# Shaping a minibinder against an ArsR-type protein

The target is an HTH arsR-type domain-containing protein, and the sequence used here may be a single domain of it. Its binding site combines helical surfaces with neighbouring loops and a short stretch of strand, offering both nonpolar and charged side chains.

Target sequence: MNYQSLRQDELERVSSLFKILGHPKRLQLLYLLMQNRMTVSEISQALEWEQSAVSHQLQLLKQKKLVTASRRGKNMVYQLTSPQIMALIADAIEDRNLGR

Starting minibinder, 92 residues: NLRKRVDNTNDPEELKRLIKIFKKGIKEAEKAIKKLEKELAKAKKAYAEGGGDPKELAEEIAELEIEIAMNDVKRRQHRRMKEEAQEKLAAN

Nothing here was measured: all structures and binding effects are computational predictions.

The starting design meets the target with its third helix. Binder E63 and E67 pair with target R37, binder I66, A69, M70 and V73 form a nonpolar middle, and binder R76, Q77 and R80 add polar contacts beyond it. Each variant makes substitutions in the incumbent, the best binder design so far.

## Variant 1: M to R at position 70, V to L at position 73

What follows from arginine at 70 and leucine at 73?

Prediction: This is a poorer predicted binder. Binder M70 rests against target N36, R37 and M86. Arginine hydrogen-bonds to the target's L33 backbone but leaves M86 and puts positive charge beside R37, a likely cost. Leucine adds contact with target Q35, though its own effect is unresolved.

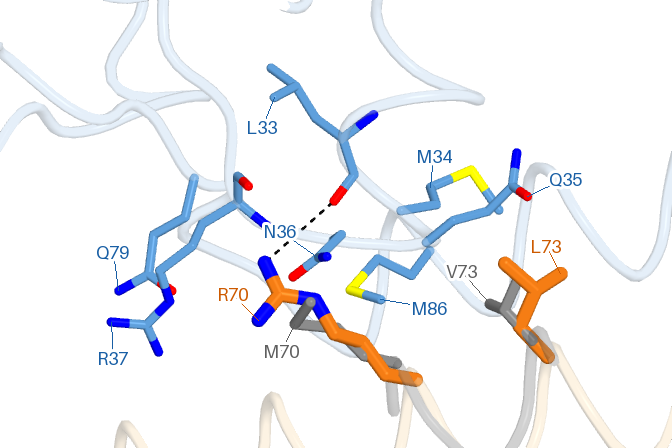
M to R at position 70 and V to L at position 73, with old side chains gray, new ones orange, and target residues including M34, R37 and M86 blue. Dashes in these pictures mark polar contacts in a single prediction; a bond that most other predictions lack is treated as absent in the text.

## Variant 2: I to H at position 66

Can histidine stand in for isoleucine?

Prediction: Histidine makes a poorer predicted binder. The isoleucine lies against target T81, S82, P83 and M86. The variant cannot be placed reliably, but a polar ring may suit this patch less well.

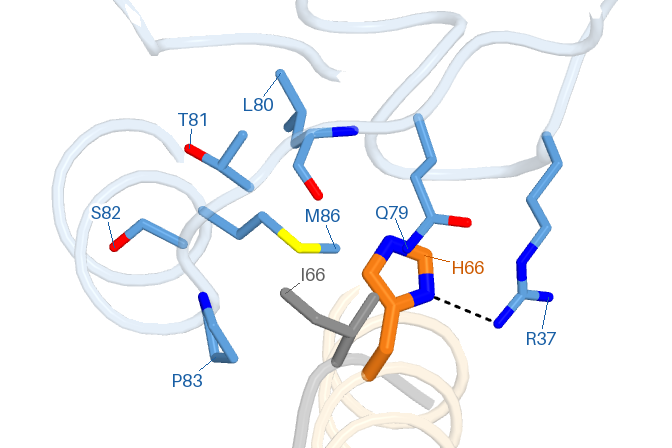
I to H at position 66, near target T81, P83 and M86.

## Variant 3: E to D at position 63, M to V at position 70

What if both side chains are shortened?

Prediction: The result is a far poorer predicted binder, with no dependable bound arrangement. Binder E63 reaches target R37 and Q79, and binder M70 reaches target M86. Lost reach at either position could be responsible.

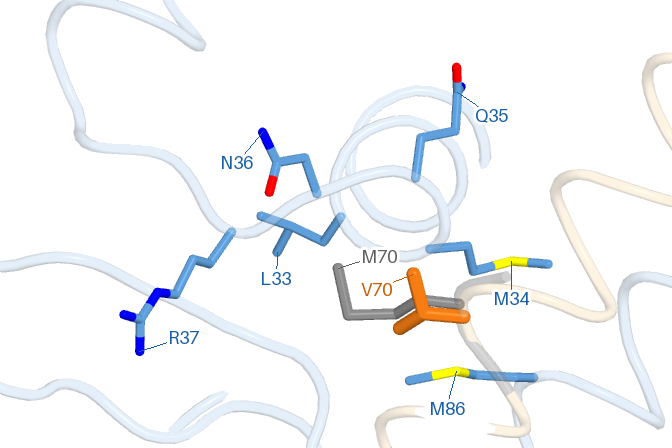
M to V at position 70, near target N36, R37 and M86.

## Variant 4: E to W at position 65

How does tryptophan fare at the interface's edge?

Prediction: It gives a much poorer predicted binder. The glutamate only grazes target P83, and the variant's placement is uncertain, so contacts do not explain the drop.

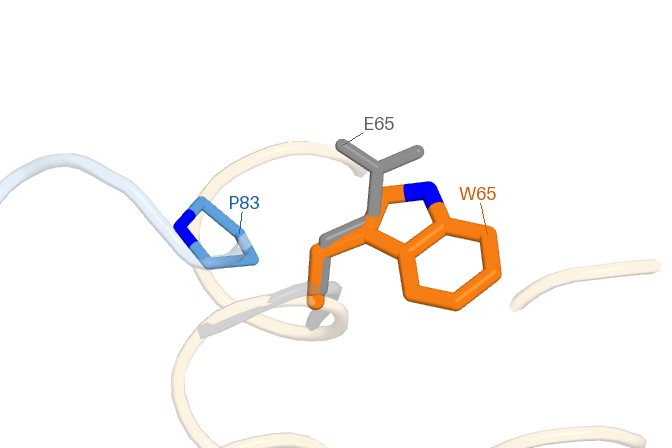
E to W at position 65, overlaid on the incumbent's pose beside target P83.

## Variant 5: E to K at position 63, M to L at position 70

What does a charge reversal at 63 do alongside leucine at 70?

Prediction: The pair yields a far poorer predicted binder whose position on the target is unclear. Target R37 might repel lysine where it attracts glutamate, and branched leucine may fit less well than flexible methionine.

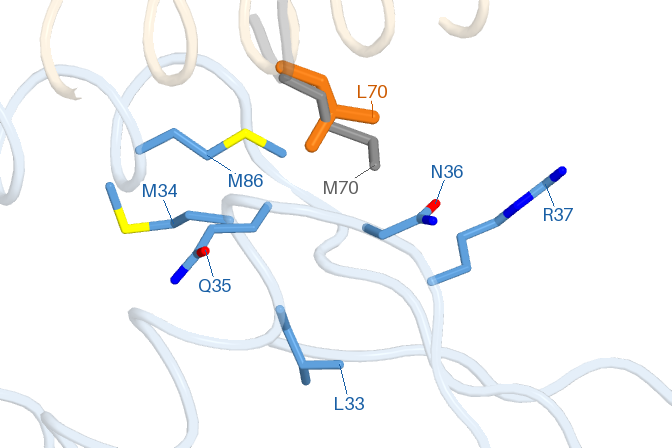
M to L at position 70, near target N36, R37 and M86.

## Variant 6: E to L at position 65

And leucine at 65?

Prediction: This too is a far poorer predicted binder, without a trustworthy pose. Both hydrophobic replacements fare badly, suggesting that glutamate's charge or polarity matters beyond its faint contact with target P83.

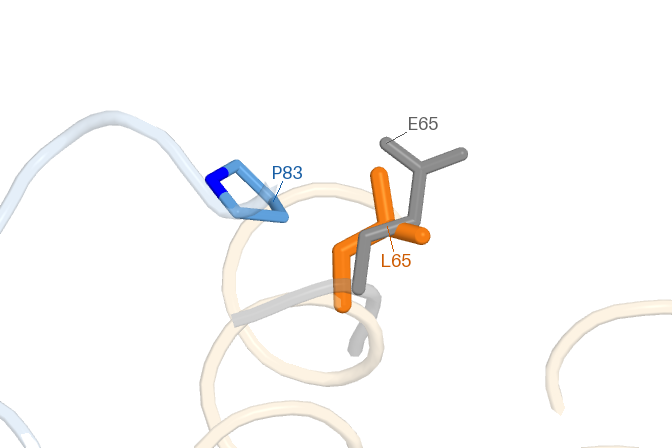
E to L at position 65, overlaid on the incumbent's pose beside target P83.

## Variant 7: K to R at position 74, Q to H at position 77

What comes of arginine at 74 with histidine at 77?

Prediction: This is a better predicted binder and becomes the incumbent. Where lysine only brushes target Q35 and N36, arginine hydrogen-bonds to N36 and the Q35 backbone. Histidine gives up glutamine's contacts with target Q35 but keeps a hydrogen bond to Y31 and also lies against it. Either substitution may supply the gain, which comes despite binder I66 losing target S82 and M86.

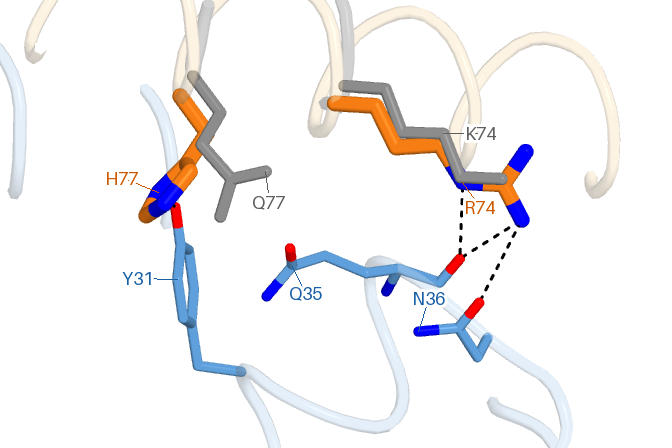
K to R at position 74 and Q to H at position 77, near target Y31, Q35 and N36.

## Variant 8: E to D at position 67, R to H at position 74

How does a shorter acid at 67 combine with histidine at 74?

Prediction: Together they make a poorer predicted binder. Aspartate preserves the salt bridge to target R37. Histidine retains the bond to the target's Q35 backbone but misses N36, perhaps for lack of reach. Binder H77 also loses its packing against target Y31.

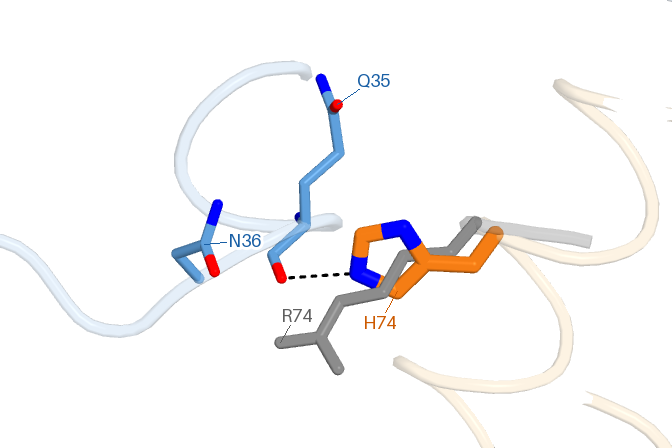
R to H at position 74, near target Q35 and N36.

## Variant 9: E to D at position 63, E to G at position 87

Does trimming these two glutamates matter?

Prediction: The variant is a comparable predicted binder, and the incumbent stays. Binder E63 only skims target R37 and Q79 in this incumbent, as does aspartate. Glycine removes a marginal contact with target R96, so little is given up.

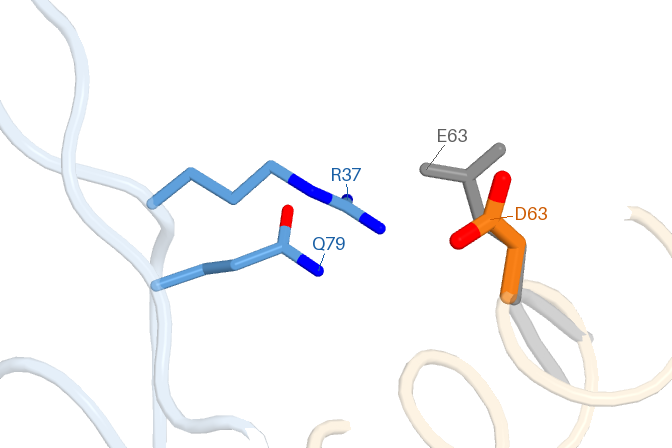
E to D at position 63, near target R37 and Q79.

## Variant 10: E to R at position 67, A to T at position 69

What happens with arginine at 67 and threonine at 69?

Prediction: A poorer predicted binder results. Threonine keeps target P83 and adds M86, but the charge reversal removes a salt bridge to target R37, plausibly the larger effect. Target E94 also trades its bridge with binder R76 for one with R80.

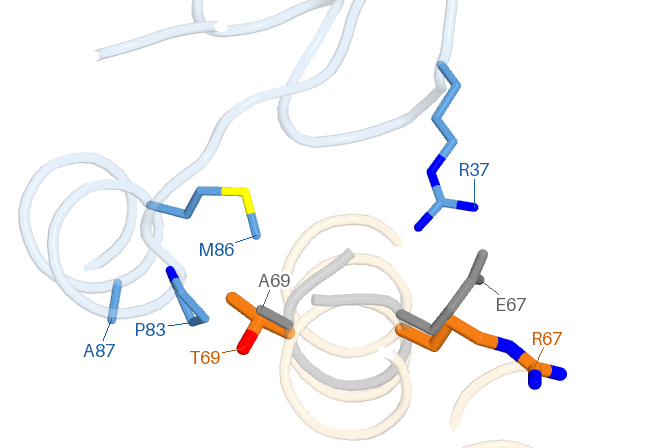
E to R at position 67 and A to T at position 69, near target R37, P83 and M86.

## Variant 11: A to K at position 62, E to D at position 67

Suppose aspartate at 67 comes with lysine at 62?

Prediction: The combination is a better predicted binder, and both substitutions carry forward. Lysine just reaches target T81, where alanine has no lasting contact, and aspartate maintains the bridge to target R37. These contacts leave the gain unexplained, though the result points to histidine as the likelier liability in variant 8.

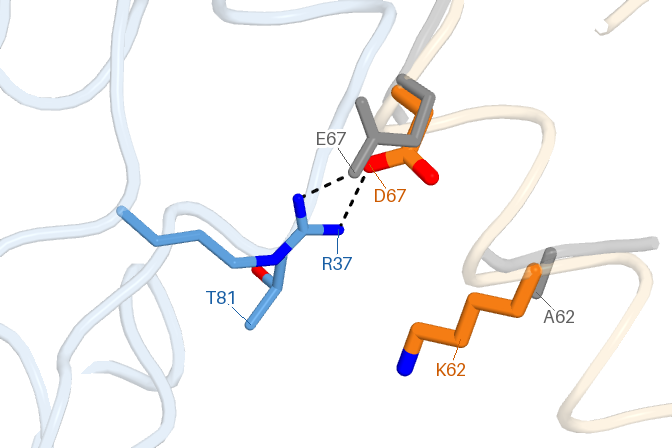
A to K at position 62 and E to D at position 67, near target T81 and R37.

## Variant 12: A to E at position 69, R to E at position 76

How are two new glutamates received?

Prediction: The variant is a far poorer predicted binder and has no reliable placement. Binder R76 pairs with target D91 and E94, which would probably repel glutamate. At 69, charge beside the target's nonpolar P83 may also be costly.

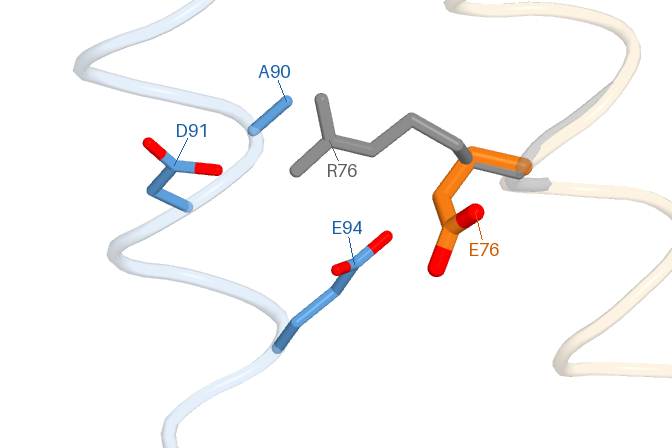
R to E at position 76, overlaid on the incumbent's pose near target A90, D91 and E94.

## Variant 13: M to L at position 70

What does leucine at 70 do alone?

Prediction: It produces a far poorer predicted binder. Leucine keeps target M34 and N36 and adds Q35, but loses R37 and M86. Hydrophobicity alone seems insufficient: methionine's long, unbranched chain apparently spans this site better.

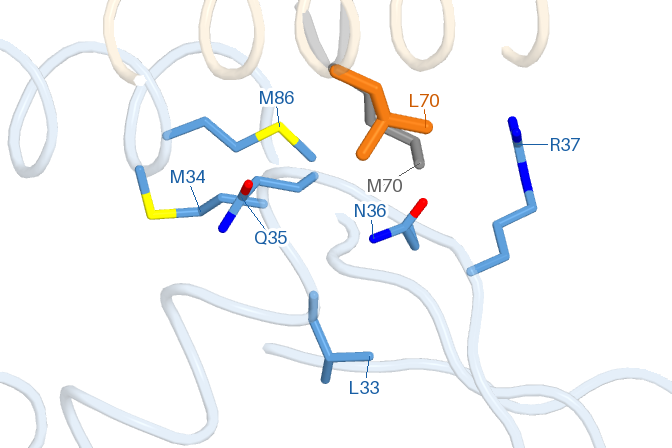
M to L at position 70, among target M34, Q35, N36, R37 and M86.

## Variant 14: E to Q at position 63, A to M at position 69

What about a neutral amide at 63 and methionine at 69?

Prediction: This is a similar predicted binder and is not adopted. Glutamine keeps the hydrogen bond to target Q79 but forfeits the R37 salt bridge. Methionine exchanges target P83 for M86 and A87. Gains and losses may cancel, or both may be small.

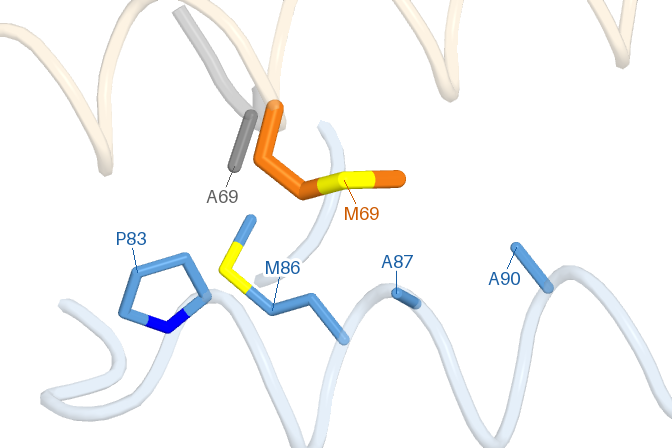
A to M at position 69, near target P83, M86 and A87.

## Variant 15: L to Y at position 2, E to K at position 30

Do these substitutions in the binder's first two helices register?

Prediction: The variant is about as good a predicted binder, leaving the incumbent in place. Neither position has a persistent target contact before or after.

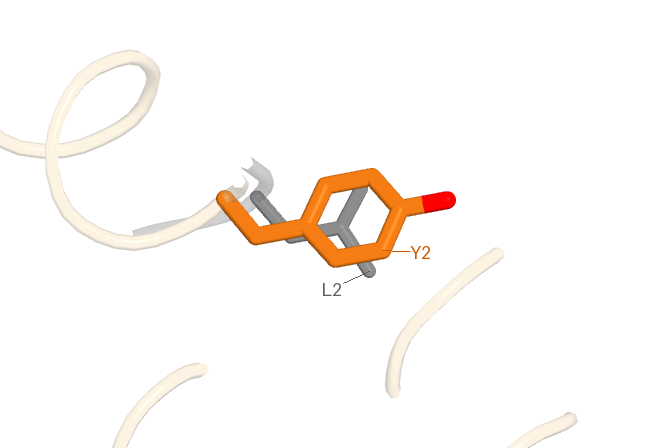
L to Y at position 2, with no target residue near enough to draw.

## Variant 16: E to H at position 63, A to Y at position 69

How do rings at 63 and 69 fare?

Prediction: They give a much poorer predicted binder. Histidine loses the bridge to target R37 and the hydrogen bond to Q79, while tyrosine extends contact from target P83 to M86 and A87. Binder R76 also cedes its bridge with target E94 to binder R80. Lost polar bonds or tyrosine's bulk could outweigh the added contact.

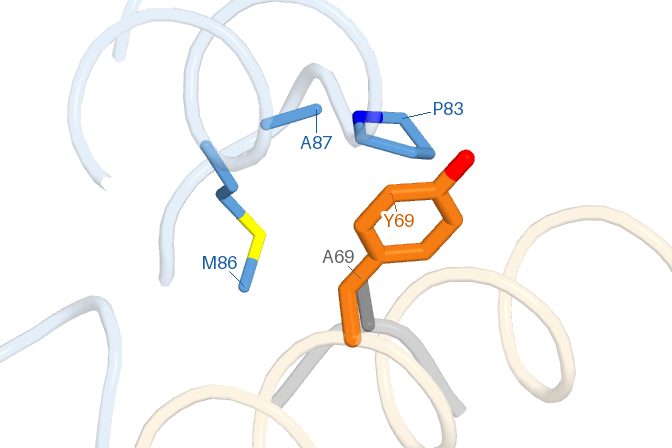
A to Y at position 69, near target P83, M86 and A87.

## Variant 17: I to L at position 66, R to N at position 76

What follows from leucine at 66 with asparagine at 76?

Prediction: The design is a far poorer predicted binder. Leucine keeps target P83 but swaps T81 for L80. Short, neutral asparagine loses arginine's packing and its bridges to target D91 and E94, probably the greater cost. Binder R79 and R80 now pair with target E94 without making up the difference.

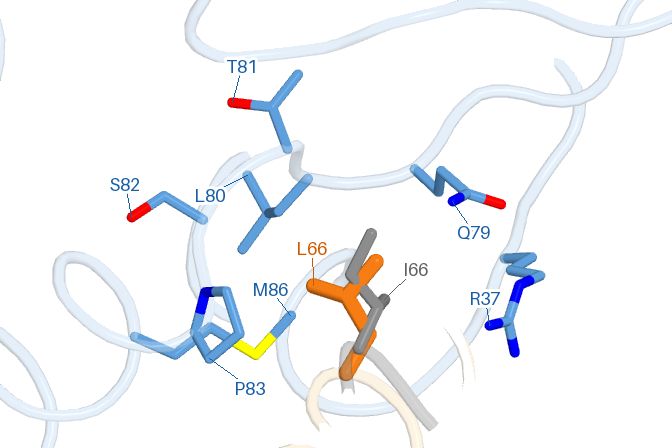
I to L at position 66, near target L80, T81 and P83.

## Variant 18: I to F at position 66, R to D at position 80

And phenylalanine at 66 with aspartate at 80?

Prediction: A far poorer predicted binder emerges, its bound position unresolved. Phenylalanine may crowd target T81 and P83. Aspartate replaces an arginine that engages target Y31 and I93, and might be repelled by target E94.

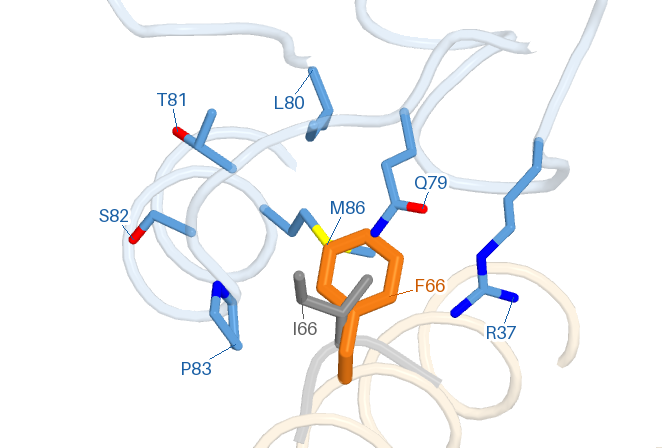
I to F at position 66, near target T81 and P83.

## Variant 19: R to Q at position 3

Does removing a positive charge from the binder's first helix matter?

Prediction: This is a better predicted binder and takes over as incumbent. Neither side chain holds a target contact. Elsewhere, binder R80 gains a salt bridge to target E94, but the contacts do not explain how the substitution brings that about.

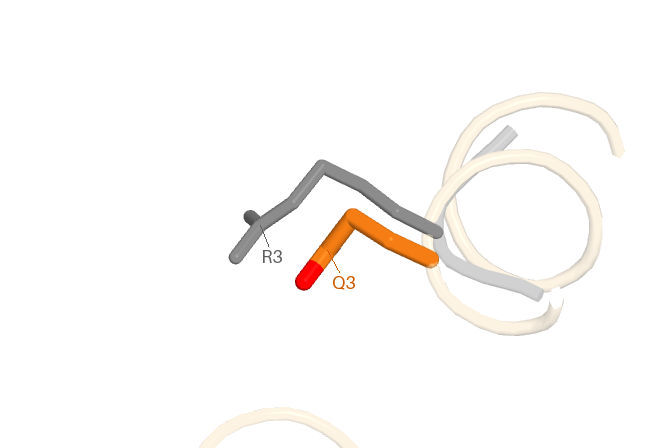
R to Q at position 3, with no target residue near enough to draw.

## The resulting design

Variant 19 is the overall best, a far better predicted binder than the start. It carries the new binder residues Q3, K62, D67, R74 and H77.

Final sequence: NLQKRVDNTNDPEELKRLIKIFKKGIKEAEKAIKKLEKELAKAKKAYAEGGGDPKELAEEIKELEIDIAMNDVRRRHHRRMKEEAQEKLAAN

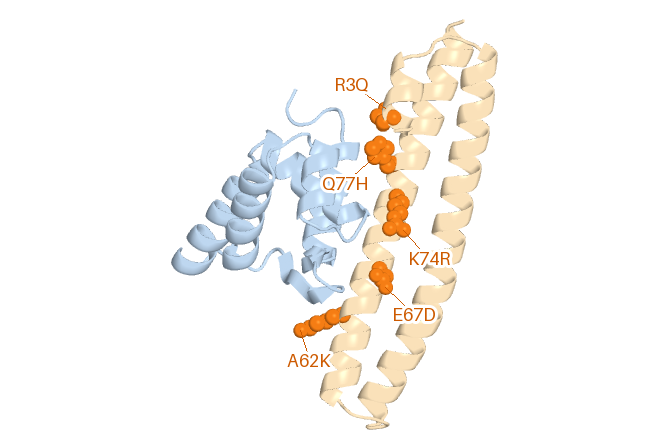
The whole final complex, with the target pale blue, the binder pale orange, and side chains that differ from the start as orange spheres.

## What this target wants from a binder

The predictions favor a helix with acidic residues at one end of its binding face, a nonpolar middle and basic residues at the other end. Binder E63 and D67 pair with target R37. Either acid can form that bridge at 67, while 63 accepts aspartate or glutamine in some combinations.

In the middle, the clearest preferences are methionine at 70, spanning target M34 through R37 and M86, and isoleucine at 66, against target T81 and P83. Binder A69 and V73 complete this surface. Further along, the predictions favor binder R74 and H77 together, hydrogen-bonding to target Q35, N36 and Y31. Long, positive side chains finish the interface, with binder R76 meeting target D91 and E94, and binder R80 meeting target Y31, I93 and E94.

Single substitutions argue against leucine at 70, histidine at 66 and hydrophobic replacements for binder E65. Paired substitutions argue, less decisively, against positive charge near target R37 and against acids at binder positions 76 and 80. The predictions also favor Q3 and E65 in the binder despite their having little or no target contact, so residues outside the main interface deserve attention too.